Designing an antibody against HNS binding protein

The site on HNS binding protein poses a mixed chemical problem. Its helices and loops present hydrophobic side chains among many acidic ones, so a binder must cover greasy surface while finding partners for the polar groups it buries. Structures here are modelled, and every verdict on binding is a prediction from those models, with nothing measured.

The target sequence is: MAMTKRAIVSFNLKAVLPTDQEEFIIKGLRELAKDVHSGEINPDGKQRHMLTLWLTEGMDAVIEFVLRDSFRSTIKEAVQEYSDAEFFSVSPATVRFKQ

The starting antibody Fv is: VH: EVQLVESGGGLVQPGGSLRLSCAASGYTFSYSDANWVRQAPGKGLEWVGMIRPYYNVARYNQKFKDRFTISVDKSKNTLYLQMNSLRAEDTAVYYCARDHNFSDTKAFYYWGQGTLVTVSS VL: DIQMTQSPSSLSASVGDRVTITCRASKTVDDDLAWYQQKPGKAPKLLIYSASTLRSGVPSRFSGSGSGTDFTLTISSLQPEDFATYYCQQDYRLPYTFGQGTKVEIK

The predicted pose of the binder on its target:
């Protein structure tokens, strides 16, 4: 019988964003909005959420979502690369931004 | 209208090098991943690697690590694949492909028409 | 790496037939599964993503189902333009991997 261990890992991150980061995100959002409006795509849940954040919460919320999404992807990929993924699995990372 | 156009394919001898380009129009390389996928004649599809232009971070199928380099020139809106130490088994049509911005899926919404690389003596 | 295995490797069917292609992943890919159609000499085209979501503009005769490791692409009434090779692809973990393909021939 295999042994299973479960753990919670927490650490602090500092992200320093280049000045053109916001510009890239805005370009991506404009392209997405255009494609949704024209019917080129039906937006999925993340896409709808991103557009809603932009419209109702502004760019700070959008940037935080983009960073959270990026951290989740990076951590998932790092766990895969560190092992053959048969020994480790990870839930989506929980990210809390400090004031 | 989104278009991805690959170029730079051709005949090259084993051990040689070649750089492929993928020019994008109607869409900018931005936060979404940009991928290279290849298909040997009469064979299936194989993911080569990708780059996240926003972070300038590339990830490779381990099979190609050390021989292939993916980069992007944001000012030219062009994706590159530098291939070194080419072998006969690298003969394939090479496609650039990408997902859609901020999608839940990483599925490839957009594909170029491909460029043929032939590695032969 | 997550191996994707398609079945059958090829099939022949008549216009109007219901065609079913299966794709099995060696490990769970949740619903991170896409289907592509590729005609000779052309690039693949995305048909279905997230296992069951039809890309805008794809005919409704195409449908996808499944989750985890077992997935199905169905063409409810095969048309002459559906002659192509179909590939599944997981986008759950790197490296992204494709099935070996299923060639659909129309009698």
């Amino acid at each position: 019988m295999a042994m299973t261990k479960r753990a919670i890992v927490s650490f602090n991150l500092k992200a320093v964003l280049p000045t053109d980061q916001e510009e890239f995100i805005i370009k991506g959002l404009r392209e997405l909005a255009k494609d949704v409006h024209s019917g080129e795509i039906n937006p999925d849940g993340k896409q709808r959420h991103m557009l809603t954040l932009w419209l109702t919460e502004g760019m700070d919320a959008v940037i935080e979502f983009v960073l959270r999404d990026s951290f989740r992807s990076t951590i998932k990929e790092a766990v895969q690369e560190y092992s053959d993924a048969e020994f480790f699995s990870v839930s989506p990372a929980t990210v809390r931004f400090k004031q | 209208e989104v278009q991805l156009v690959e170029s730079g394919g051709g005949l090259v001898q084993p051990g040689g090098s070649l750089r492929l380009s993928c020019a994008a129009s109607g869409y900018t390389f931005s936060y979404s991943d940009a991928n290279w996928v290849r298909q040997a004649p009469g064979k299936g599809l194989e993911w080569v690697g990708m780059i996240r232009p926003y972070y300038n971070v590339a990830r490779y199928n381990q099979k190609f690590k050390d021989r292939f380099t993916i980069s992007v020139d944001k000012s030219k809106n062009t994706l590159y694949l530098q291939m070194n130490s080419l072998r006969a088994e690298d003969t394939a049509v090479y496609y650039c492909a990408r997902d859609h911005n901020f999608s839940d899926t990483k599925a490839f919404y957009y594909w170029g028409q491909g460029t043929l690389v032939t590695v032969s003596s | 790496d997550i191996q994707m295995t398609q079945s059958p490797s090829s099939l022949s069917a008549s216009v109007g037939d219901r065609v079913t292609i299966t794709c099995r992943a060696s490990k769970t890919v949740d619903d991170d599964l896409a289907w592509y159609q590729q005609k000779p000499g052309k690039a693949p085209k995305l048909l279905i993503y997230s296992a069951s979501t039809l890309r805008s503009g794809v005919p409704s005769r195409f449908s996808g189902s499944g989750s985890g490791t077992d997935f199905t692409l169905t063409i409810s009434s095969l048309q002459p333009e559906d002659f192509a090779t179909y590939y599944c692809q997981q986008d759950y973990r790197l490296p992204y991997t494709f099935g070996q393909g299923t060639k659909v021939e129309i009698k």

Numbering runs sequentially along each chain. Antibody residues are marked HC for heavy chain or LC for light chain, and unmarked residues belong to the target. Each mutant is made from, and compared with, the template, meaning the best design so far.

Q: What happens when we change HC phenylalanine 29 to valine, serine 30 to asparagine, tyrosine 54 to leucine and arginine 59 to alanine?

A: Predicted binding is reduced. In the first heavy-chain loop, HC Val29 makes no lasting contact, while HC Asn30 gains a hydrogen bond to target Gln21 and rests against Phe24. In the second loop, HC Leu54 gives up the tyrosine's hydrogen bond to Gln21 and its packing on Ile25, and HC Ala59 cannot keep the salt bridges to Glu77 and Glu81. The losses plausibly outweigh the gains, and we keep the template.

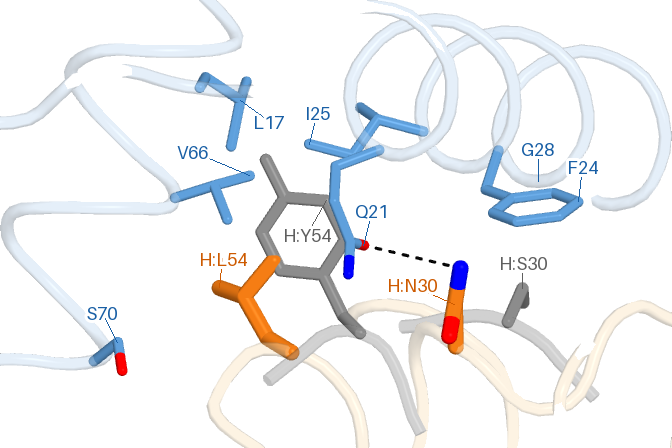
HC tyrosine 54 to leucine and serine 30 to asparagine near Gln21, Phe24 and Ile25, with old side chains gray, new ones orange and target residues blue. These views use one predicted model apiece and draw its polar contacts as dashes; the text goes by what most predictions agree on, which may be fewer bonds.

Q: What about HC tyrosine 31 to histidine, with serine 103 to methionine?

A: This is expected to be a much weaker binder, and it is set aside. HC Tyr31 lay against target Val66, while HC Ser103, in the third heavy-chain loop, hydrogen-bonded to Asp44. Methionine lacks the hydroxyl for that bond, but the mutant cannot be placed reliably on the target, so either change could be responsible.

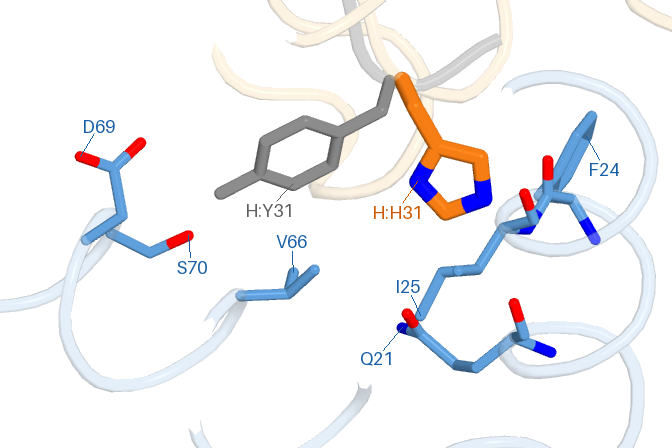
HC tyrosine 31 to histidine, overlaid on the template's pose near Ile25 and Val66.

Q: Suppose we change HC alanine 34 to methionine, histidine 100 to tyrosine, asparagine 101 to histidine and lysine 106 to arginine?

A: Predicted binding is improved, and this mutant becomes the template. HC Tyr100 keeps the histidine's packing on target Leu32, Asp35 and Ile41 and its hydrogen bond to Asp35, and adds bonds to the backbone of Glu31 and Leu32. HC His101 trades a hydrogen bond to Glu31 for packing, while still bonding to Gly28 and Gln47. HC positions 34 and 106 make no steady contact before or after. The tyrosine's longer reach is an attractive explanation, though it is not tested alone.

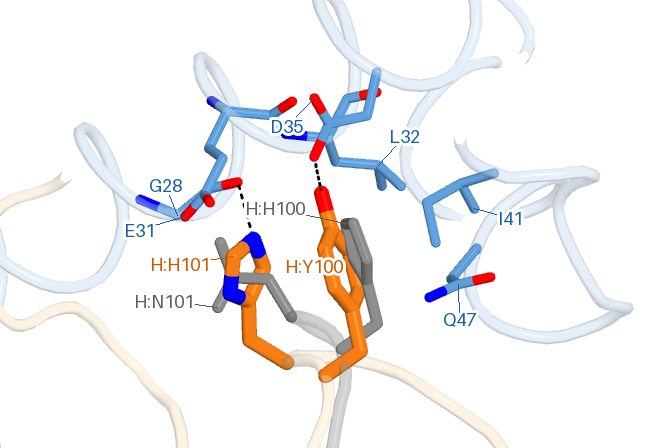
HC histidine 100 to tyrosine and asparagine 101 to histidine, with Gly28, Glu31, Leu32, Asp35 and Ile41.

Q: How does the design respond to HC serine 30 to isoleucine and aspartate 104 to glutamate?

A: Predicted binding is essentially unchanged. HC Ile30 packs against target Phe24, which serine only grazed. HC Glu104 keeps the backbone hydrogen bond to Asp44, and still sits close to that like charge, but loses the bond to the Gly45 backbone. HC Tyr31 also shifts from Ile25 and Val66 toward Lys27 and Gly28. Gains and losses may cancel, and neither change is kept.

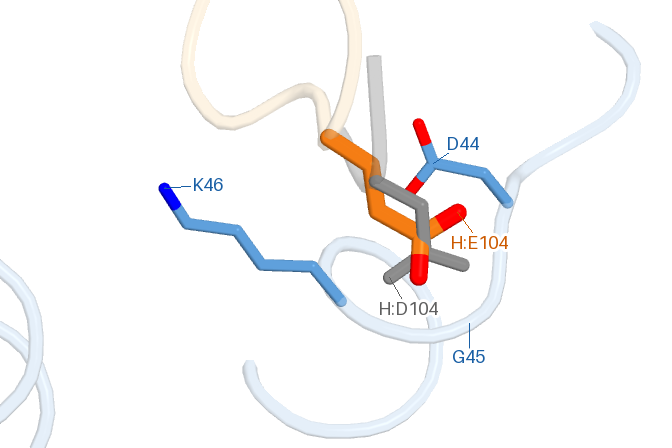
HC aspartate 104 to glutamate beside Asp44, Gly45 and Lys46.

Q: What follows from HC phenylalanine 29 to leucine and tyrosine 100 to phenylalanine?

A: The pair is predicted to be very harmful, so the template stays. HC Phe100 still packs on target Leu32, Asp35 and Ile41, but without a hydroxyl it loses the bonds to Asp35 and the helix backbone. HC Leu29 loses only glancing contacts with Phe24 and Lys27. The missing hydroxyl is the likelier cause, although HC position 29 could also help shape its loop.

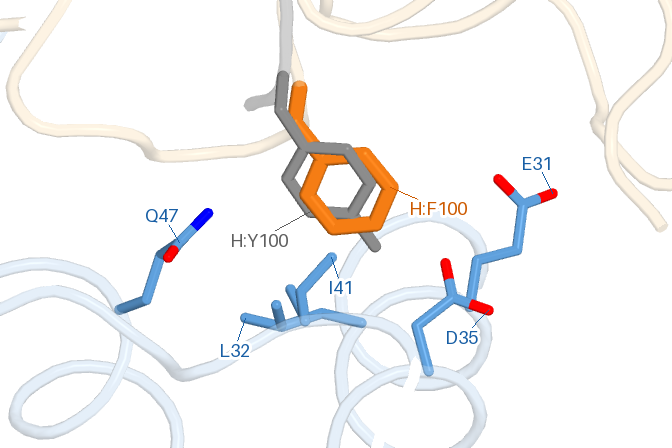
HC tyrosine 100 to phenylalanine among Glu31, Leu32, Asp35 and Ile41.

Q: Now take HC tyrosine 27 to lysine, arginine 98 to tyrosine and phenylalanine 102 to tyrosine, with LC lysine 27 to aspartate. What results?

A: We expect a weaker binder and retain the template. HC Lys27 gains salt bridges to target Asp35 and Glu40, but those from HC Arg98 to Glu31 and from LC Lys27 to Asp84 disappear. HC Phe102 sat in a hydrophobic pocket of Ile25, Gly28, Leu29, Met50 and Val66. Tyrosine bonds to the Ile25 backbone there, yet no longer packs on Ile25 or Val66. Both lost charge pairs and a poorer fit may contribute.

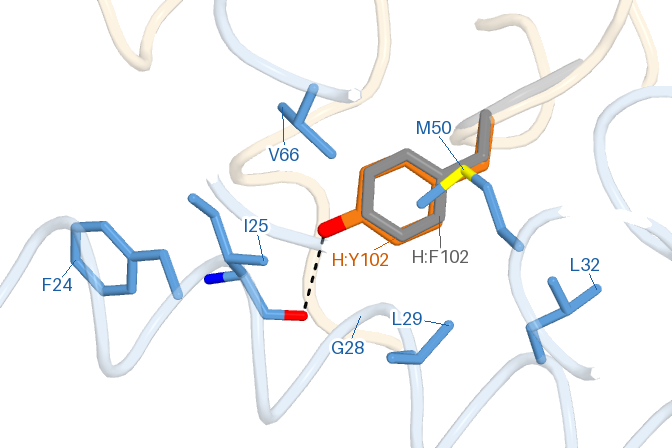
HC phenylalanine 102 to tyrosine, with Ile25, Gly28, Leu29, Met50 and Val66.

Q: What do HC serine 103 to threonine and tyrosine 109 to methionine do?

A: Predicted binding is sharply reduced, and neither is adopted. The serine bonded to target Asp44 and the tyrosine covered Ile41. Threonine keeps a hydroxyl, but its extra methyl may crowd the loop, and methionine lacks a flat ring. With no dependable model of the complex, both ideas remain guesses.

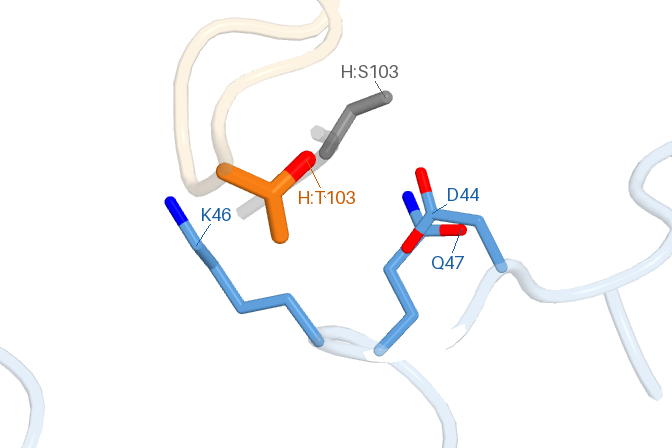
HC serine 103 to threonine, overlaid on the template's pose near Asp44, Lys46 and Gln47.

Q: And HC proline 53 to lysine, together with LC leucine 94 to phenylalanine?

A: These are predicted to be helpful, and both pass into a new template. LC Phe94, in the third light-chain loop, packs against target Glu77, where leucine had no steady contact in the template. HC Lys53 gives up proline's contact with Phe24 and gains none. The ring may help by covering the glutamate's carbon chain, or lysine may suit the acidic surface from a distance, but we cannot separate the two.

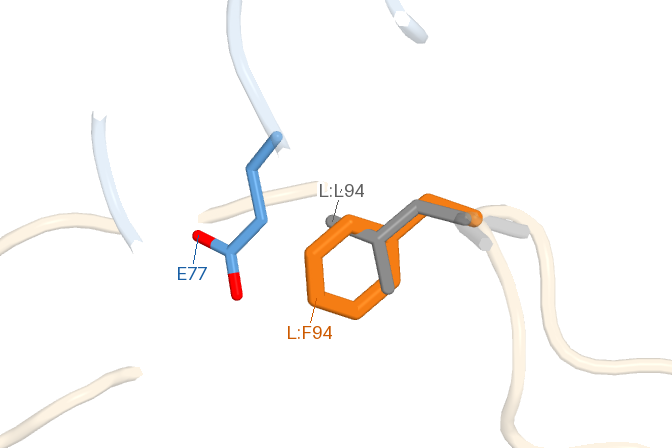
LC leucine 94 to phenylalanine beside Glu77.

Q: Where do HC tyrosine 31 to threonine, arginine 52 to asparagine, tyrosine 54 to leucine and phenylalanine 102 to tryptophan take us?

A: To a much weaker predicted binder, which we drop. HC Thr31 touches target Phe24 but loses the tyrosine's bond to Gln21 and packing on Ile25 and Val66. HC Asn52 forfeits the salt bridge to Glu77, and HC Leu54 contacts Gln21 but no longer Phe24. HC Trp102 stays in the pocket, exchanging Gly28 for Val66. The lost rings and charge could explain the result without tryptophan being at fault.

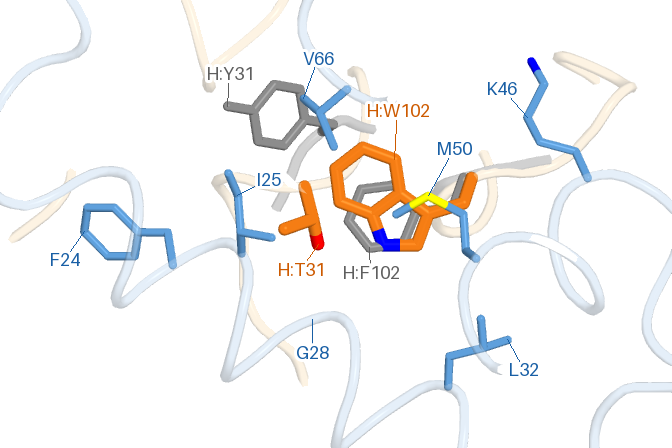
HC phenylalanine 102 to tryptophan and tyrosine 31 to threonine, near Phe24, Ile25, Met50 and Val66.

Q: What if we change HC tyrosine 27 to glutamine, phenylalanine 102 to glutamate, serine 103 to threonine and aspartate 104 to arginine?

A: Predicted binding is greatly reduced, and the template stands. No trustworthy pose emerges. HC Tyr27 only brushed target Glu31, but the other changes rewrite the stretch that fills the pocket and bonds to Asp44, Gly45 and Lys46. Burying glutamate among hydrophobic side chains would be costly, which makes it a natural suspect.

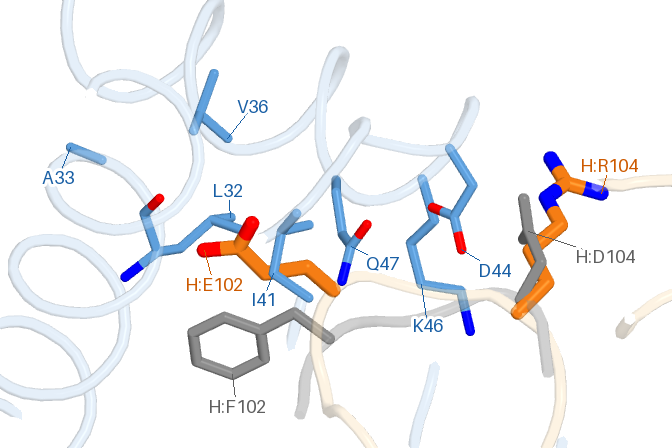
HC phenylalanine 102 to glutamate and aspartate 104 to arginine, overlaid on the template's pose with Leu32, Ile41, Asp44 and Lys46.

Q: How about HC arginine 59 to lysine, aspartate 104 to phenylalanine, tyrosine 109 to arginine and tyrosine 110 to threonine?

A: The set is predicted to be severely harmful and goes no further. In that order, the original residues paired with target Glu81, bonded to the Gly45 and Lys46 backbone, covered Ile41 and bonded to Glu40. Disturbing so many supports may be too much, but the mutant's placement is too uncertain to tell which matters.

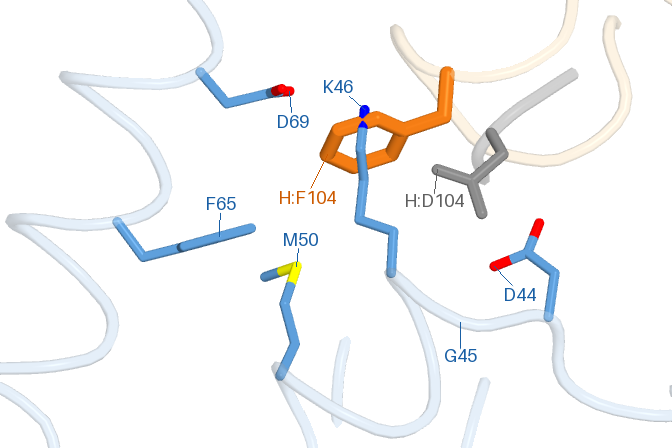
HC aspartate 104 to phenylalanine, overlaid on the template's pose near Asp44, Gly45 and Lys46.

Q: Consider HC arginine 59 to asparagine, tyrosine 100 to isoleucine and aspartate 104 to glutamine, with LC serine 56 to glycine. How does this mutant fare?

A: It is expected to bind far more weakly, so we keep the template. HC Ile100 holds only target Ile41, losing Glu31, Leu32 and Asp35. HC Asn59 loses the Glu81 salt bridge, and LC Gly56 the bond to the Gly39 backbone. HC Gln104 removes the like-charge pairing with Asp44 but drops the bond to Lys46. Any relief from repulsion appears outweighed.

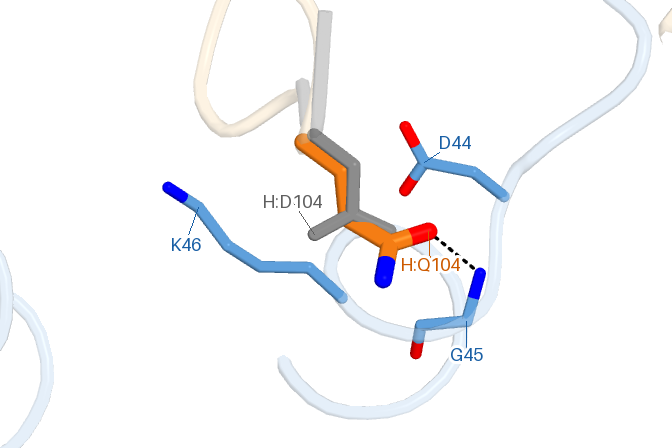
HC aspartate 104 to glutamine next to Asp44, Gly45 and Lys46.

Q: What comes of HC serine 103 to asparagine and LC tyrosine 92 to serine?

A: Predicted binding is heavily reduced, and both are discarded. HC Asn103 contacts target Lys46 and Gln47 but loses the bond to Asp44, while HC His101 and Asp104 lose bonds to Gly28 and Gly45. LC position 92 only skims Lys76 and Gln80 either way. This suggests that the larger side chain at HC position 103 unsettles its loop, though an indirect light-chain effect is possible.

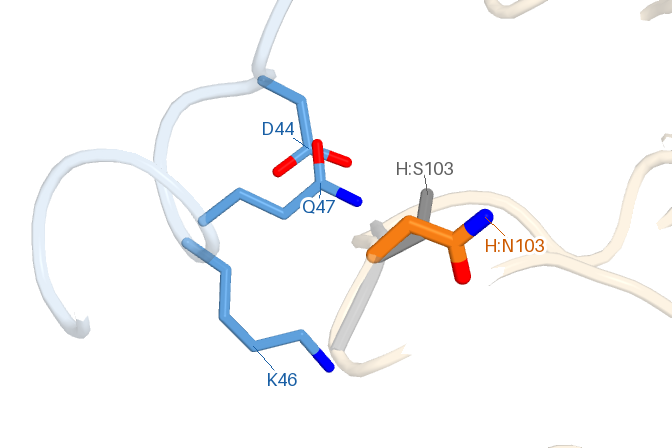
HC serine 103 to asparagine with Asp44, Lys46 and Gln47.

Q: What is the effect of HC tyrosine 110 to leucine and LC tyrosine 92 to isoleucine?

A: The pair is predicted to be harmful, leaving the template in place. HC Leu110 cannot make the tyrosine's hydrogen bond to target Glu40, and HC Tyr100 stops packing on Asp35. LC Ile92 remains as marginal to the interface as its predecessor. The contacts point toward the heavy-chain change, without proving it.

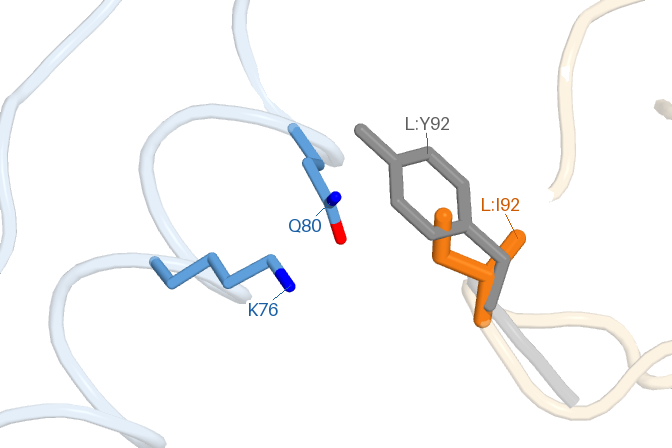
LC tyrosine 92 to isoleucine near Lys76 and Gln80.

Q: Suppose we combine HC tyrosine 27 to phenylalanine, phenylalanine 102 to lysine and serine 103 to threonine with LC tyrosine 92 to leucine?

A: A far weaker binder is expected, and the template is kept. Both tyrosines had only fleeting target contacts. Lysine, however, puts a charge where a ring met target Ile25, Leu29 and Met50, and threonine again alters the partner of Asp44. These are plausible causes, but the model finds no convincing arrangement to inspect.

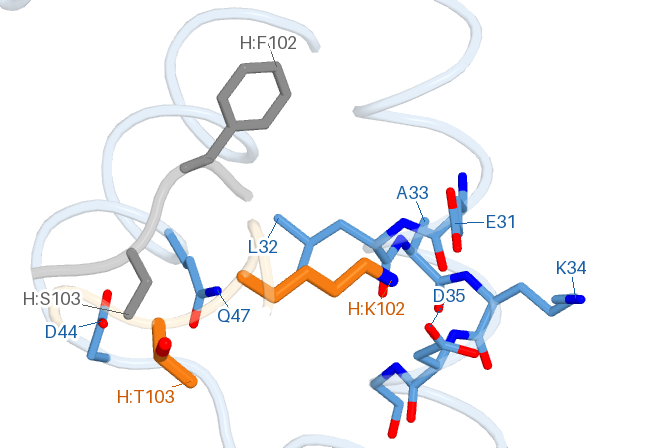
HC phenylalanine 102 to lysine and serine 103 to threonine, overlaid on the template's pose with Leu32, Asp35, Asp44 and Gln47.

Q: What about HC tyrosine 27 to aspartate, tyrosine 100 to arginine and tyrosine 109 to tryptophan, plus LC phenylalanine 94 to glutamine?

A: Predicted binding is drastically reduced, and none is kept. The changes replace the rings that lay on target Leu32, Ile41 and Glu77, and may bring an acid near Glu31. Arginine could in principle pair with Asp35, but would hardly reproduce tyrosine's fit. The pose is again unreliable, so this is inference.

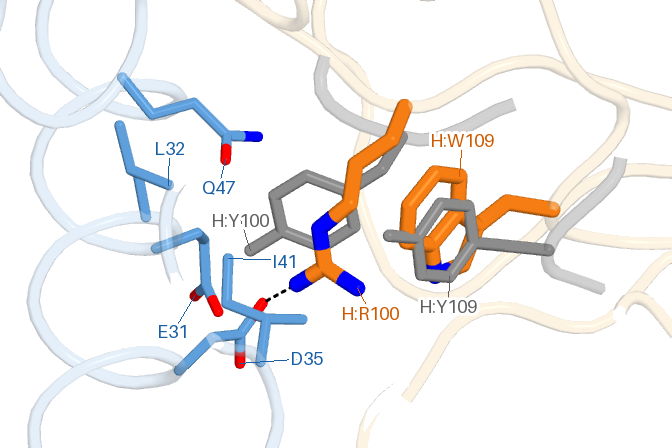
HC tyrosine 100 to arginine and tyrosine 109 to tryptophan, with Glu31, Leu32, Asp35 and Ile41.

The best design overall carries HC Met34, Lys53, Tyr100, His101 and Arg106, with LC Phe94. Its predicted binding is improved over the start, and its modelled interface is moderately confident.

Its sequence is: VH: EVQLVESGGGLVQPGGSLRLSCAASGYTFSYSDMNWVRQAPGKGLEWVGMIRKYYNVARYNQKFKDRFTISVDKSKNTLYLQMNSLRAEDTAVYYCARDYHFSDTRAFYYWGQGTLVTVSS VL: DIQMTQSPSSLSASVGDRVTITCRASKTVDDDLAWYQQKPGKAPKLLIYSASTLRSGVPSRFSGSGSGTDFTLTISSLQPEDFATYYCQQDYRFPYTFGQGTKVEIK

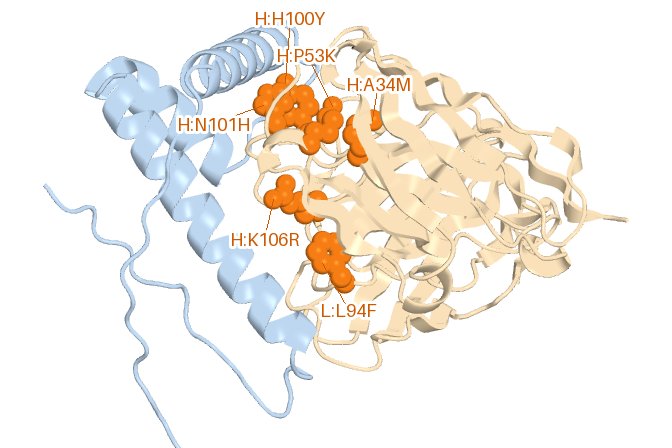
The whole final complex, with the target pale blue, the antibody pale orange and side chains that differ from the start as orange spheres.

So what does this target want? The predictions favor an interface centered on the third heavy-chain loop, with the caution that every mutant combines changes. HC position 100 favors tyrosine, with a ring for target Leu32 and Ile41 and a hydroxyl for Asp35 and the helix backbone. HC His101 lies along Gly28 and Glu31, and HC position 102 favors phenylalanine in the pocket of Ile25, Leu29 and Met50. HC position 103 favors a small serine bonded to Asp44, since every mutant replacing it is predicted to bind much more weakly. HC position 104 accommodates aspartate or glutamate despite the nearby acid.

Around this center, the predictions favor keeping tyrosines at HC positions 31, 54, 109 and 110, arginines at HC positions 52 and 59 for target Glu77 and Glu81, and phenylalanine at LC position 94. They weigh against putting charge in the hydrophobic pocket, enlarging HC Ser103, removing hydroxyls that bond to the target, and giving up salt bridges to its acidic rim.